User: The target is a DUF3024 domain-containing protein: MAPWVYDPQSGGVKIPPRIFDEICKKAEIFASSRAWYPKTQLKLRFKSQFCYVDTFEEGDLRLMPLCRLRHFNQERWSFAVFTYGNERYEPCWFPDGKSEGTLEAALEVCEQFIV
The starting nanobody is: QVKLQESGGGLVQPGGSLRLSCASSVPISSLLIMGWYRQAPGKQRELVAGINPAGRTKYADSVKGRFTISRDDAKNTVFLQMNSLTTEDTAVYYCNARGLDGYRPLDYWGQGTQVTVSS

Here is the predicted structure of the unmutated complex.
């Protein structure tokens, strides 16, 4: 069965390894201002055009998936939220209805799902 | 549409206990977060406790050690066990769920259940 109804931006552009640290720093700066930090922290993983964002807590060795970011350039990302019931990343819109936005705007939507 | 129905509220003496239930019209495994908020007269609604499908929990500082959130996926129900109640816990308690619907995050709220702690 093909449950995919909306494909906000297939493709994307491979994330150059030289910018991984900058992306991690942006995510850490974002997280450091949030009420769930530092009890919950973000861990980023990179694969081709994707940046996977997981959460972890001190004293808990498990990484729990939060979202997957799709890279077009440093100012343009789309994203998908991990859904536990379906165990998959499902596309999600930004609040203005657009399929692309900043990394921080995507994290701001996804943080609604941090416990 | 996700519908949430709270039950278990009522009048209880200080030091007593209550167990709130929140039944969901959909499998709770399909919801990204469920939790409880409360609102006392003249105050803003505040988070009490939250739980995700993986069993991670979050508690307001004012209830840690006294309240326990849990879930029963087979019953599509989330619970709030409230122990050692004080008059400061008097409020309407609301069940909340957050999920995705049509590629958008959505909040769903129950109608609330009154908890009154008085001697």
């Amino acid at each position: 069965m093909a449950p995919w109804v909306y494909d906000p931006q297939s493709g994307g552009v491979k994330i150059p390894p030289r910018i991984f640290d900058e992306i991690c720093k942006k995510a850490e700066i974002f997280a450091s201002s949030r009420a769930w930090y530092p009890k919950t922290q973000l861990k980023l993983r990179f694969k081709s055009q994707f940046c996977y964002v997981d959460t972890f807590e001190e004293g808990d060795l498990r990484l729990m998936p939060l979202c997957r970011l799709r890279h077009f350039n440093q100012e343009r990302w789309s994203f998908a939220v991990f859904t536990y019931g379906n165990e998959r990343y499902e596309p999600c819109w930004f609040p203005d209805g657009k399929s692309e936005g900043t990394l921080e705007a995507a994290l701001e939507v996804c943080e609604q799902f941090i416990v | 549409q996700v519908k949430l129905q709270e039950s278990g509220g009522g009048l209880v003496q200080p030091g007593g206990s209550l167990r709130l239930s929140c039944a969901s019209s959909v499998p709770i495994s399909s919801l990204l977060i469920m939790g409880w908020y409360r609102q006392a007269p003249g105050k803003q609604r505040e988070l009490v406790a939250g739980i995700n499908p993986a069993g991670r929990t979050k508690y307001a500082d004012s209830v840690k050690g006294r309240f326990t959130i849990s879930r029963d996926d087979a019953k599509n129900t989330v619970f709030l066990q409230m122990n050692s109640l004080t008059t400061e816990d008097t409020a309407v308690y609301y069940c909340n769920a957050r999920g995705l619907d049509g590629y958008r995050p959505l909040d769903y709220w129950g109608q609330g259940t009154q908890v009154t702690v008085s001697s």
Where do they meet?

Advisor: With each chain numbered sequentially, CDR1 lies against target T83, G85, F113 and V115. CDR2 covers target M64, Y84 and V115 beside a charged loop, while CDR3 runs along target P91 to W93 and the helix bearing F113. All structures and outcomes here are predictions, and real binding may differ.

User: What happens with S29T, I51Y and R98I?

Advisor: This design underperforms the start by a wide margin in silico, with no reliable placement on the target. R98I removes a side chain that hydrogen-bonds to the backbone of target Q112 and rests on F113, but any of the three substitutions could be responsible.

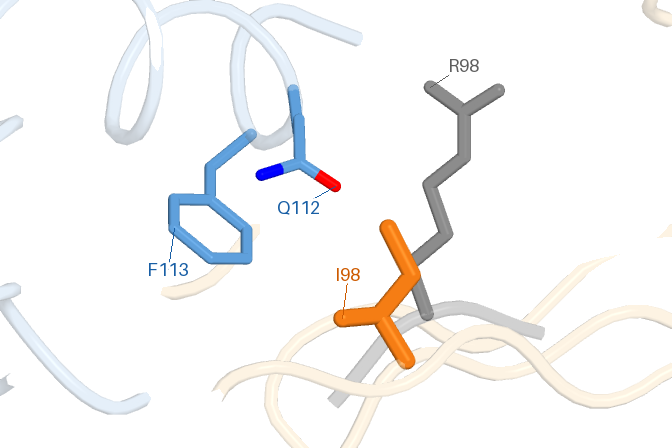
R98I near target Q112 and F113, with the old side chain gray, the new orange and target residues blue. These views use one predicted model apiece and draw its polar contacts as dashes; some don't hold up in repeat predictions, and the text doesn't count them.

User: And S29V with I33V?

Advisor: The pair outperforms the start in silico and becomes the working design. In CDR1, V29 keeps the backbone hydrogen bond to target G85 and adds packing there, while the smaller V33 still reaches target F113 and V115. Binder R56 also gains a salt bridge to target E57. Neither substitution can be credited alone.

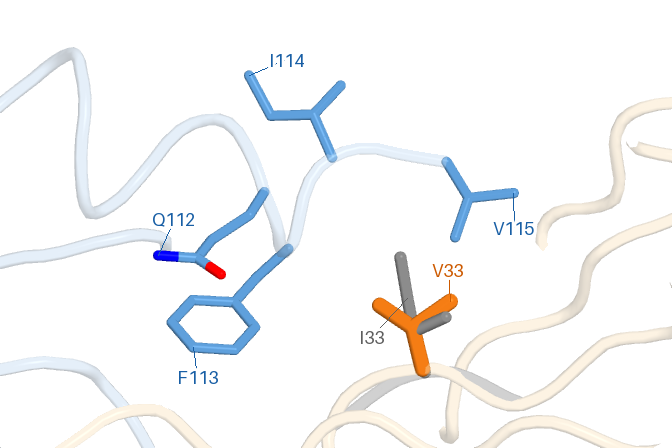
I33V beside target Q112 to V115.

User: What about V33S, I51M and G102P?

Advisor: They heavily underperform the working design in silico, leaving the pose uncertain. Polar serine probably suits target F113 and V115 poorly, though proline could also distort CDR3.

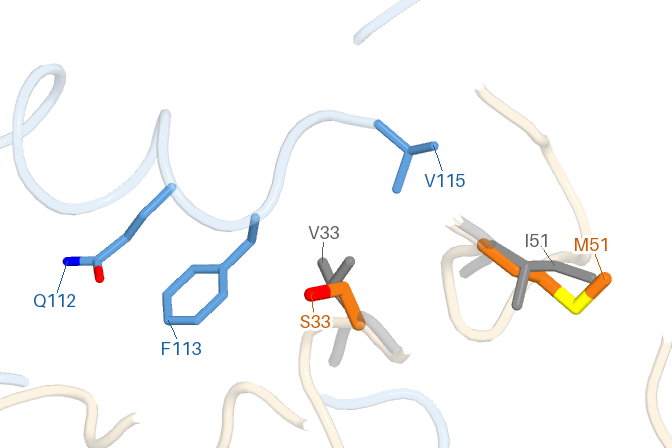
V33S and I51M, overlaid on the earlier pose, near target F113 and V115.

User: How do P53F and P105Y fare?

Advisor: In silico, they underperform by a long way. F53 still touches target Y84, while Y105 hydrogen-bonds to target Q112 but loses C92 and V109. Replacing two compact, rigid prolines with aromatics may upset the loops.

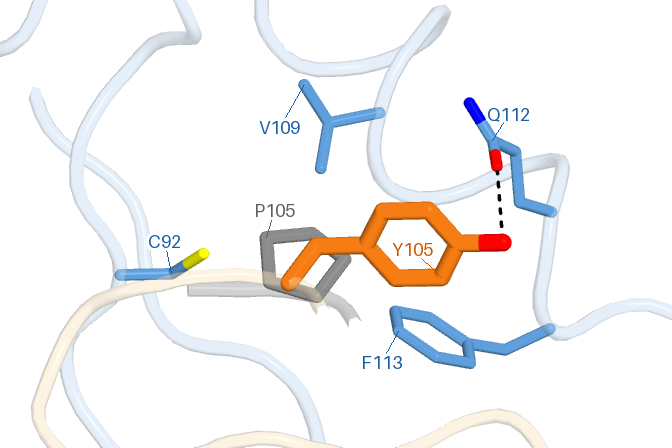
P105Y among target C92, V109, Q112 and F113.

User: I51W with P53M?

Advisor: That design underperforms in silico. W51 only grazes target V115, as isoleucine does, and M53 gives up most of proline's contact with target Y84. Binder V29 also loses its bond to target G85, suggesting that the disturbance spreads to CDR1.

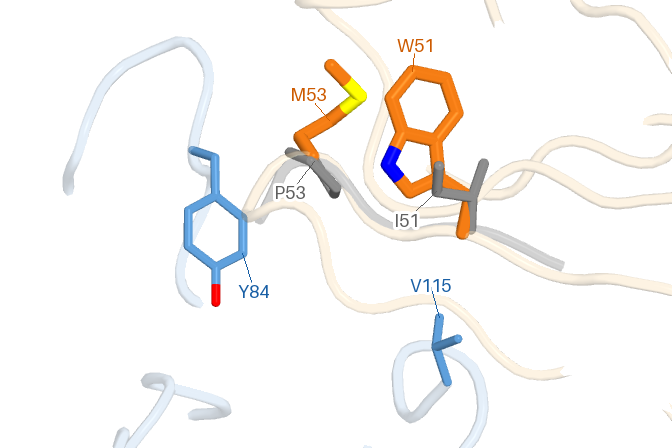
P53M and I51W near target Y84 and V115.

User: What do L32I, A54P and Y103Q do?

Advisor: Together they outperform the working design in silico, and all three are carried forward. I32 stays against target T83 and F113. P54 keeps target M64 and Y84 and adds a backbone hydrogen bond to R62, perhaps while stiffening CDR2. Q103 preserves tyrosine's packing and backbone pairing, adding another hydrogen bond to target W93. Their separate contributions are unknown.

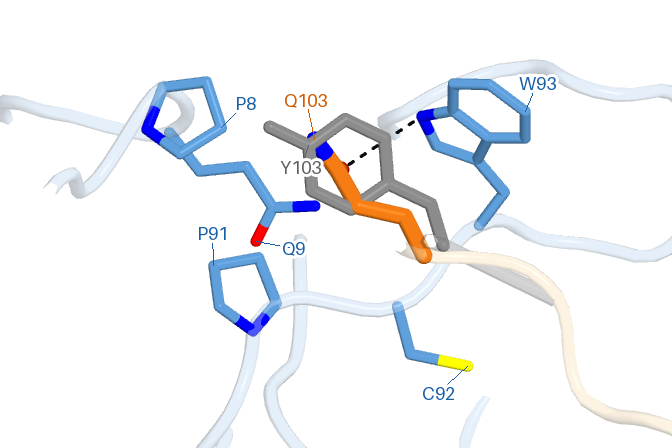
Y103Q beside target P91, C92 and W93.

User: And K58R with L100I?

Advisor: The result is about level in silico, so neither is kept. R58 adds a salt bridge to target E57 and hydrogen bonds to T40 and the V115 backbone. I100 reaches target V81 and F113 as well as C92, which binder Q103 releases. The extra contacts bring no evident benefit.

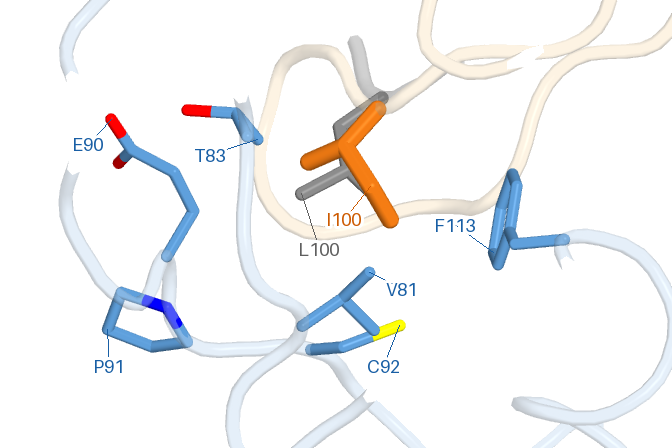
L100I among target V81, C92 and F113.

User: What about S30A, G99P and R104I?

Advisor: This combination underperforms severely in silico and has no dependable pose. The original S30 and G99 only brush the target, whereas R104 lies against target W93. Proline may forbid a CDR3 shape that glycine allows, although that change is not isolated.

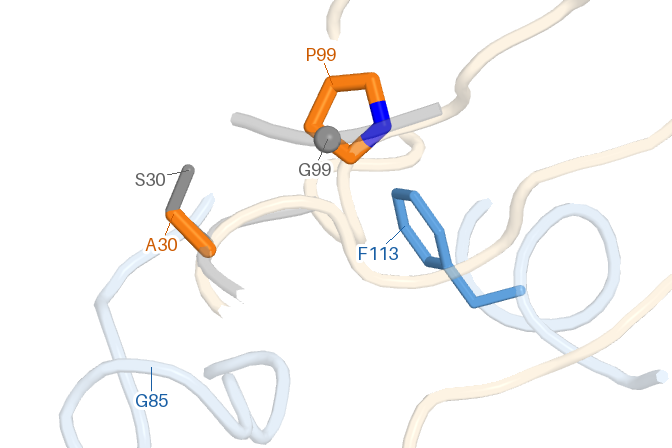
S30A and G99P, overlaid on the earlier pose, near target G85 and F113.

User: S30L and P54Y?

Advisor: They roughly match the working design in silico and are left out. L30 makes no lasting contact. Y54 trades the bond to target R62 for one to E87 and adds packing against F82, so this position appears to have room for a large ring.

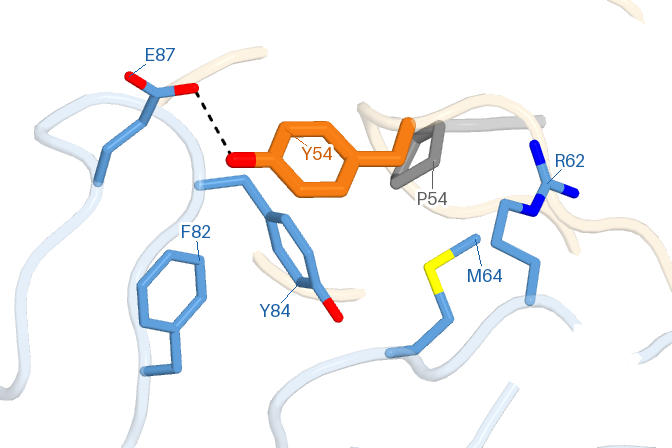
P54Y among target R62, M64, F82, Y84 and E87.

User: How about V33F and N52V?

Advisor: In silico, the pair greatly underperforms. F33 keeps target V115 but loses F113, even as V52 extends from target V115 to M64 and Y84. Binder R104 also leaves target W93. Phenylalanine may be too bulky here, or asparagine may help shape CDR2.

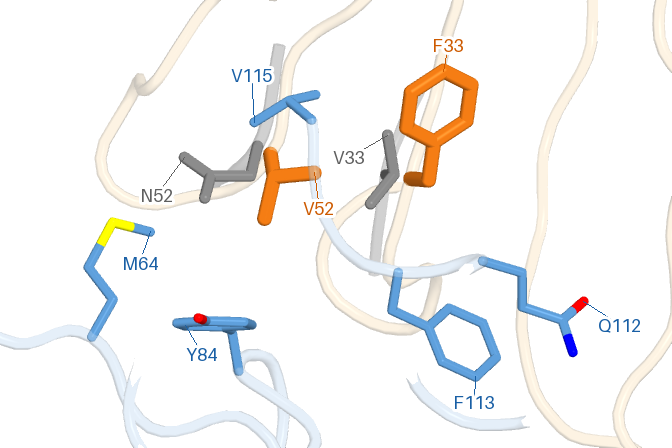
N52V and V33F near target M64, Y84, F113 and V115.

User: What follows from S30D, Q103G and R104G?

Advisor: The design underperforms in silico. D30 remains peripheral. G103 retains the backbone pairing with target W93, but the two glycines surrender the extra hydrogen bond and most packing along target P91 to W93. They probably loosen CDR3 too.

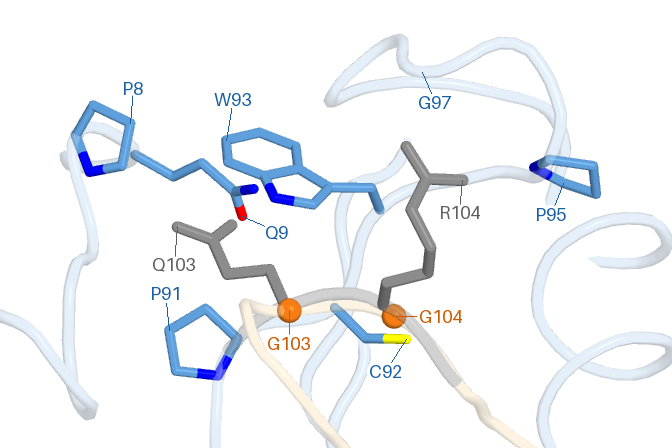
Q103G and R104G beside target P91, C92 and W93.

User: And K58R paired with P105S?

Advisor: Little changes in silico, and the working design stands. R58 hydrogen-bonds to target T40 and V115 and touches W36, but approaches the similarly charged K39. S105 keeps target F113 while losing C92 and V109. Gains and losses may cancel.

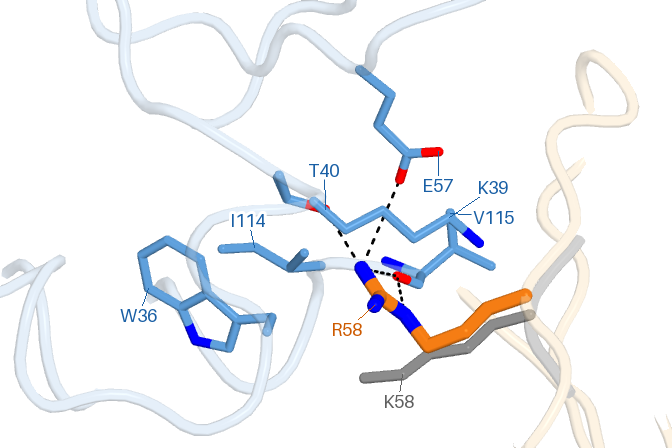
K58R among target W36, K39, T40 and V115.

User: What about R98K and L106V?

Advisor: This one outperforms the working design in silico and replaces it. K98 still lies against target Q112 and F113, without arginine's hydrogen bond, and position 106 has no persistent contact either way. Binder K58 gains a hydrogen bond to the backbone of target I114, but the contacts do not clearly explain the improvement.

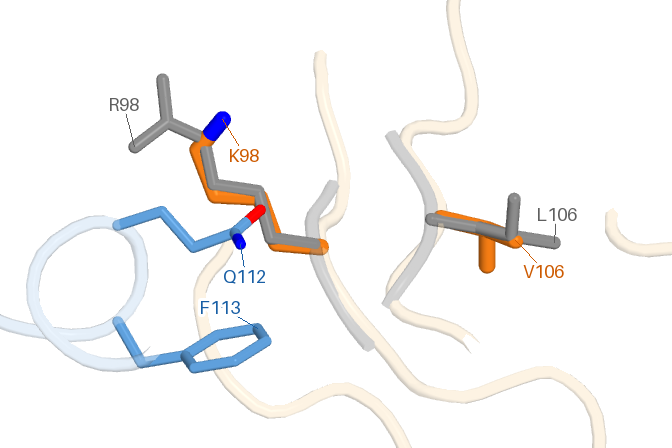
R98K and L106V with target Q112 and F113.

User: I32E with P53Q?

Advisor: These underperform in silico. E32 adds hydrogen bonds to the backbone of target Y84 and G85, and Q53 touches both. However, binder V29 loses its bond to target G85, and binder K98 leaves target F113. A charge beside that aromatic ring may be costly, as may losing proline.

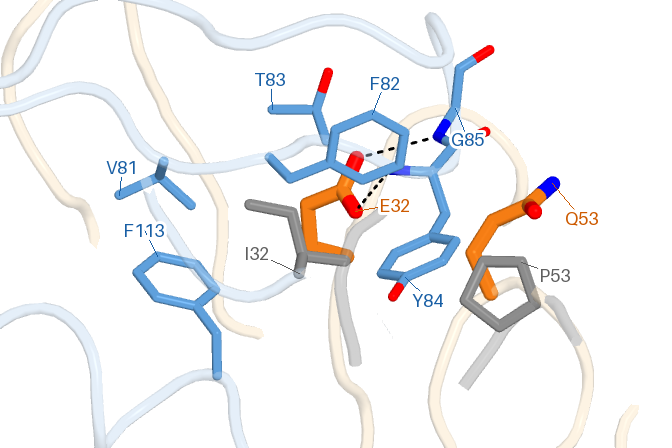
I32E and P53Q near target T83, Y84, G85 and F113.

User: How do V29A and Q103W compare?

Advisor: They come out about even in silico and are not adopted. A29 keeps the backbone bond to target G85. W103 keeps the one to target W93, though it loses glutamine's extra bond and its contact with target C92. Main-chain pairing may explain the tolerance.

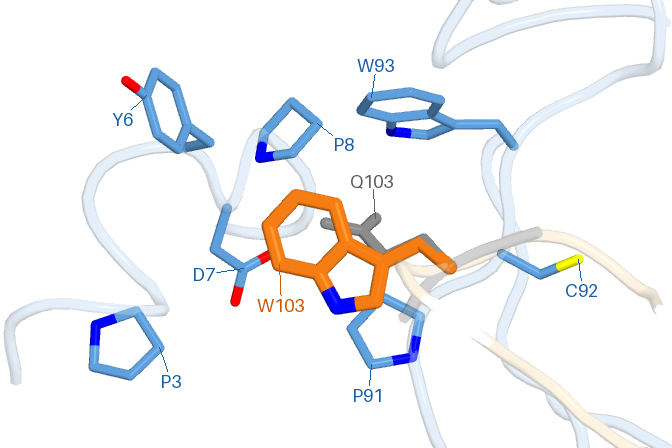
Q103W beside target P91, C92 and W93.

User: And V29F, I51P and N52D?

Advisor: They underperform sharply in silico. F29 touches target G85 without the backbone bond. P51 meets target V115, but binder D52 and V33 lose it, and binder P54 leaves target M64. Proline or the new charge may be rearranging CDR2.

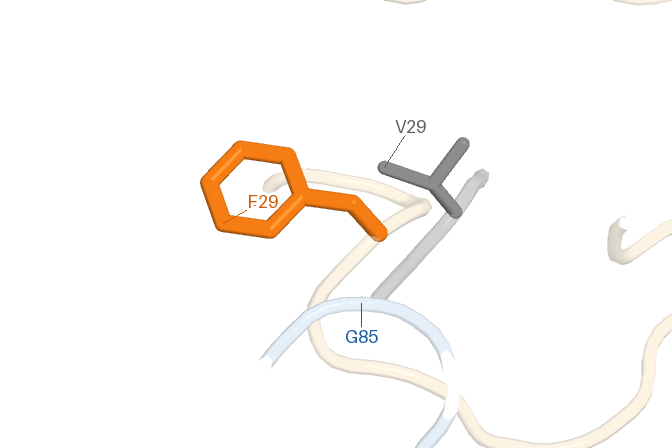
V29F beside target G85.

User: Which design is best overall?

Advisor: The one carrying S29V, L32I, I33V, A54P, R98K, Y103Q and L106V, which far outperforms the start in silico and has a confidently predicted interface: QVKLQESGGGLVQPGGSLRLSCASSVPIVSLIVMGWYRQAPGKQRELVAGINPPGRTKYADSVKGRFTISRDDAKNTVFLQMNSLTTEDTAVYYCNAKGLDGQRPVDYWGQGTQVTVSS

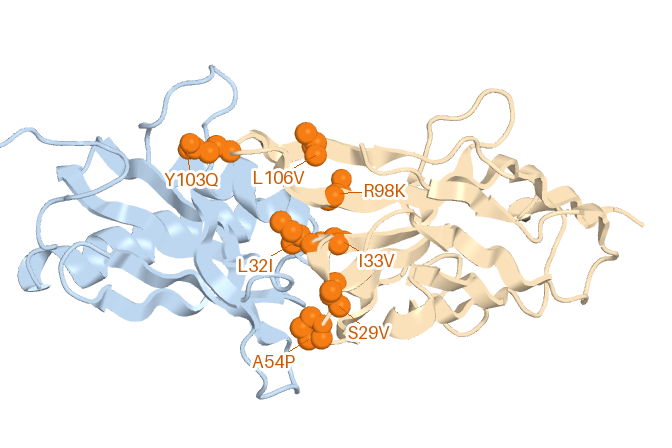
The final complex, with the target pale blue, the binder pale orange and substituted side chains as orange spheres.

User: What does this target want from a binder?

Advisor: The predictions favor modest aliphatic side chains at binder 32 and 33 against target T83, F113 and V115, flanked by backbone hydrogen bonds from binder 29 to target G85 and binder 103 to target W93. Valine or alanine serves at 29, and glutamine or tryptophan at 103, with R104 alongside.

In CDR2, they favor N52 against target V115, P53 and a ring at 54 against target Y84, and R56 near target E57 and D60. Long basic side chains suit binder 58 and 98.

Because substitutions come in groups, the cautions are tentative. The predictions disfavor designs that replace binder I51, N52 or P53, put serine or phenylalanine at 33, add prolines to CDR3, or strip 103 and 104 to glycine.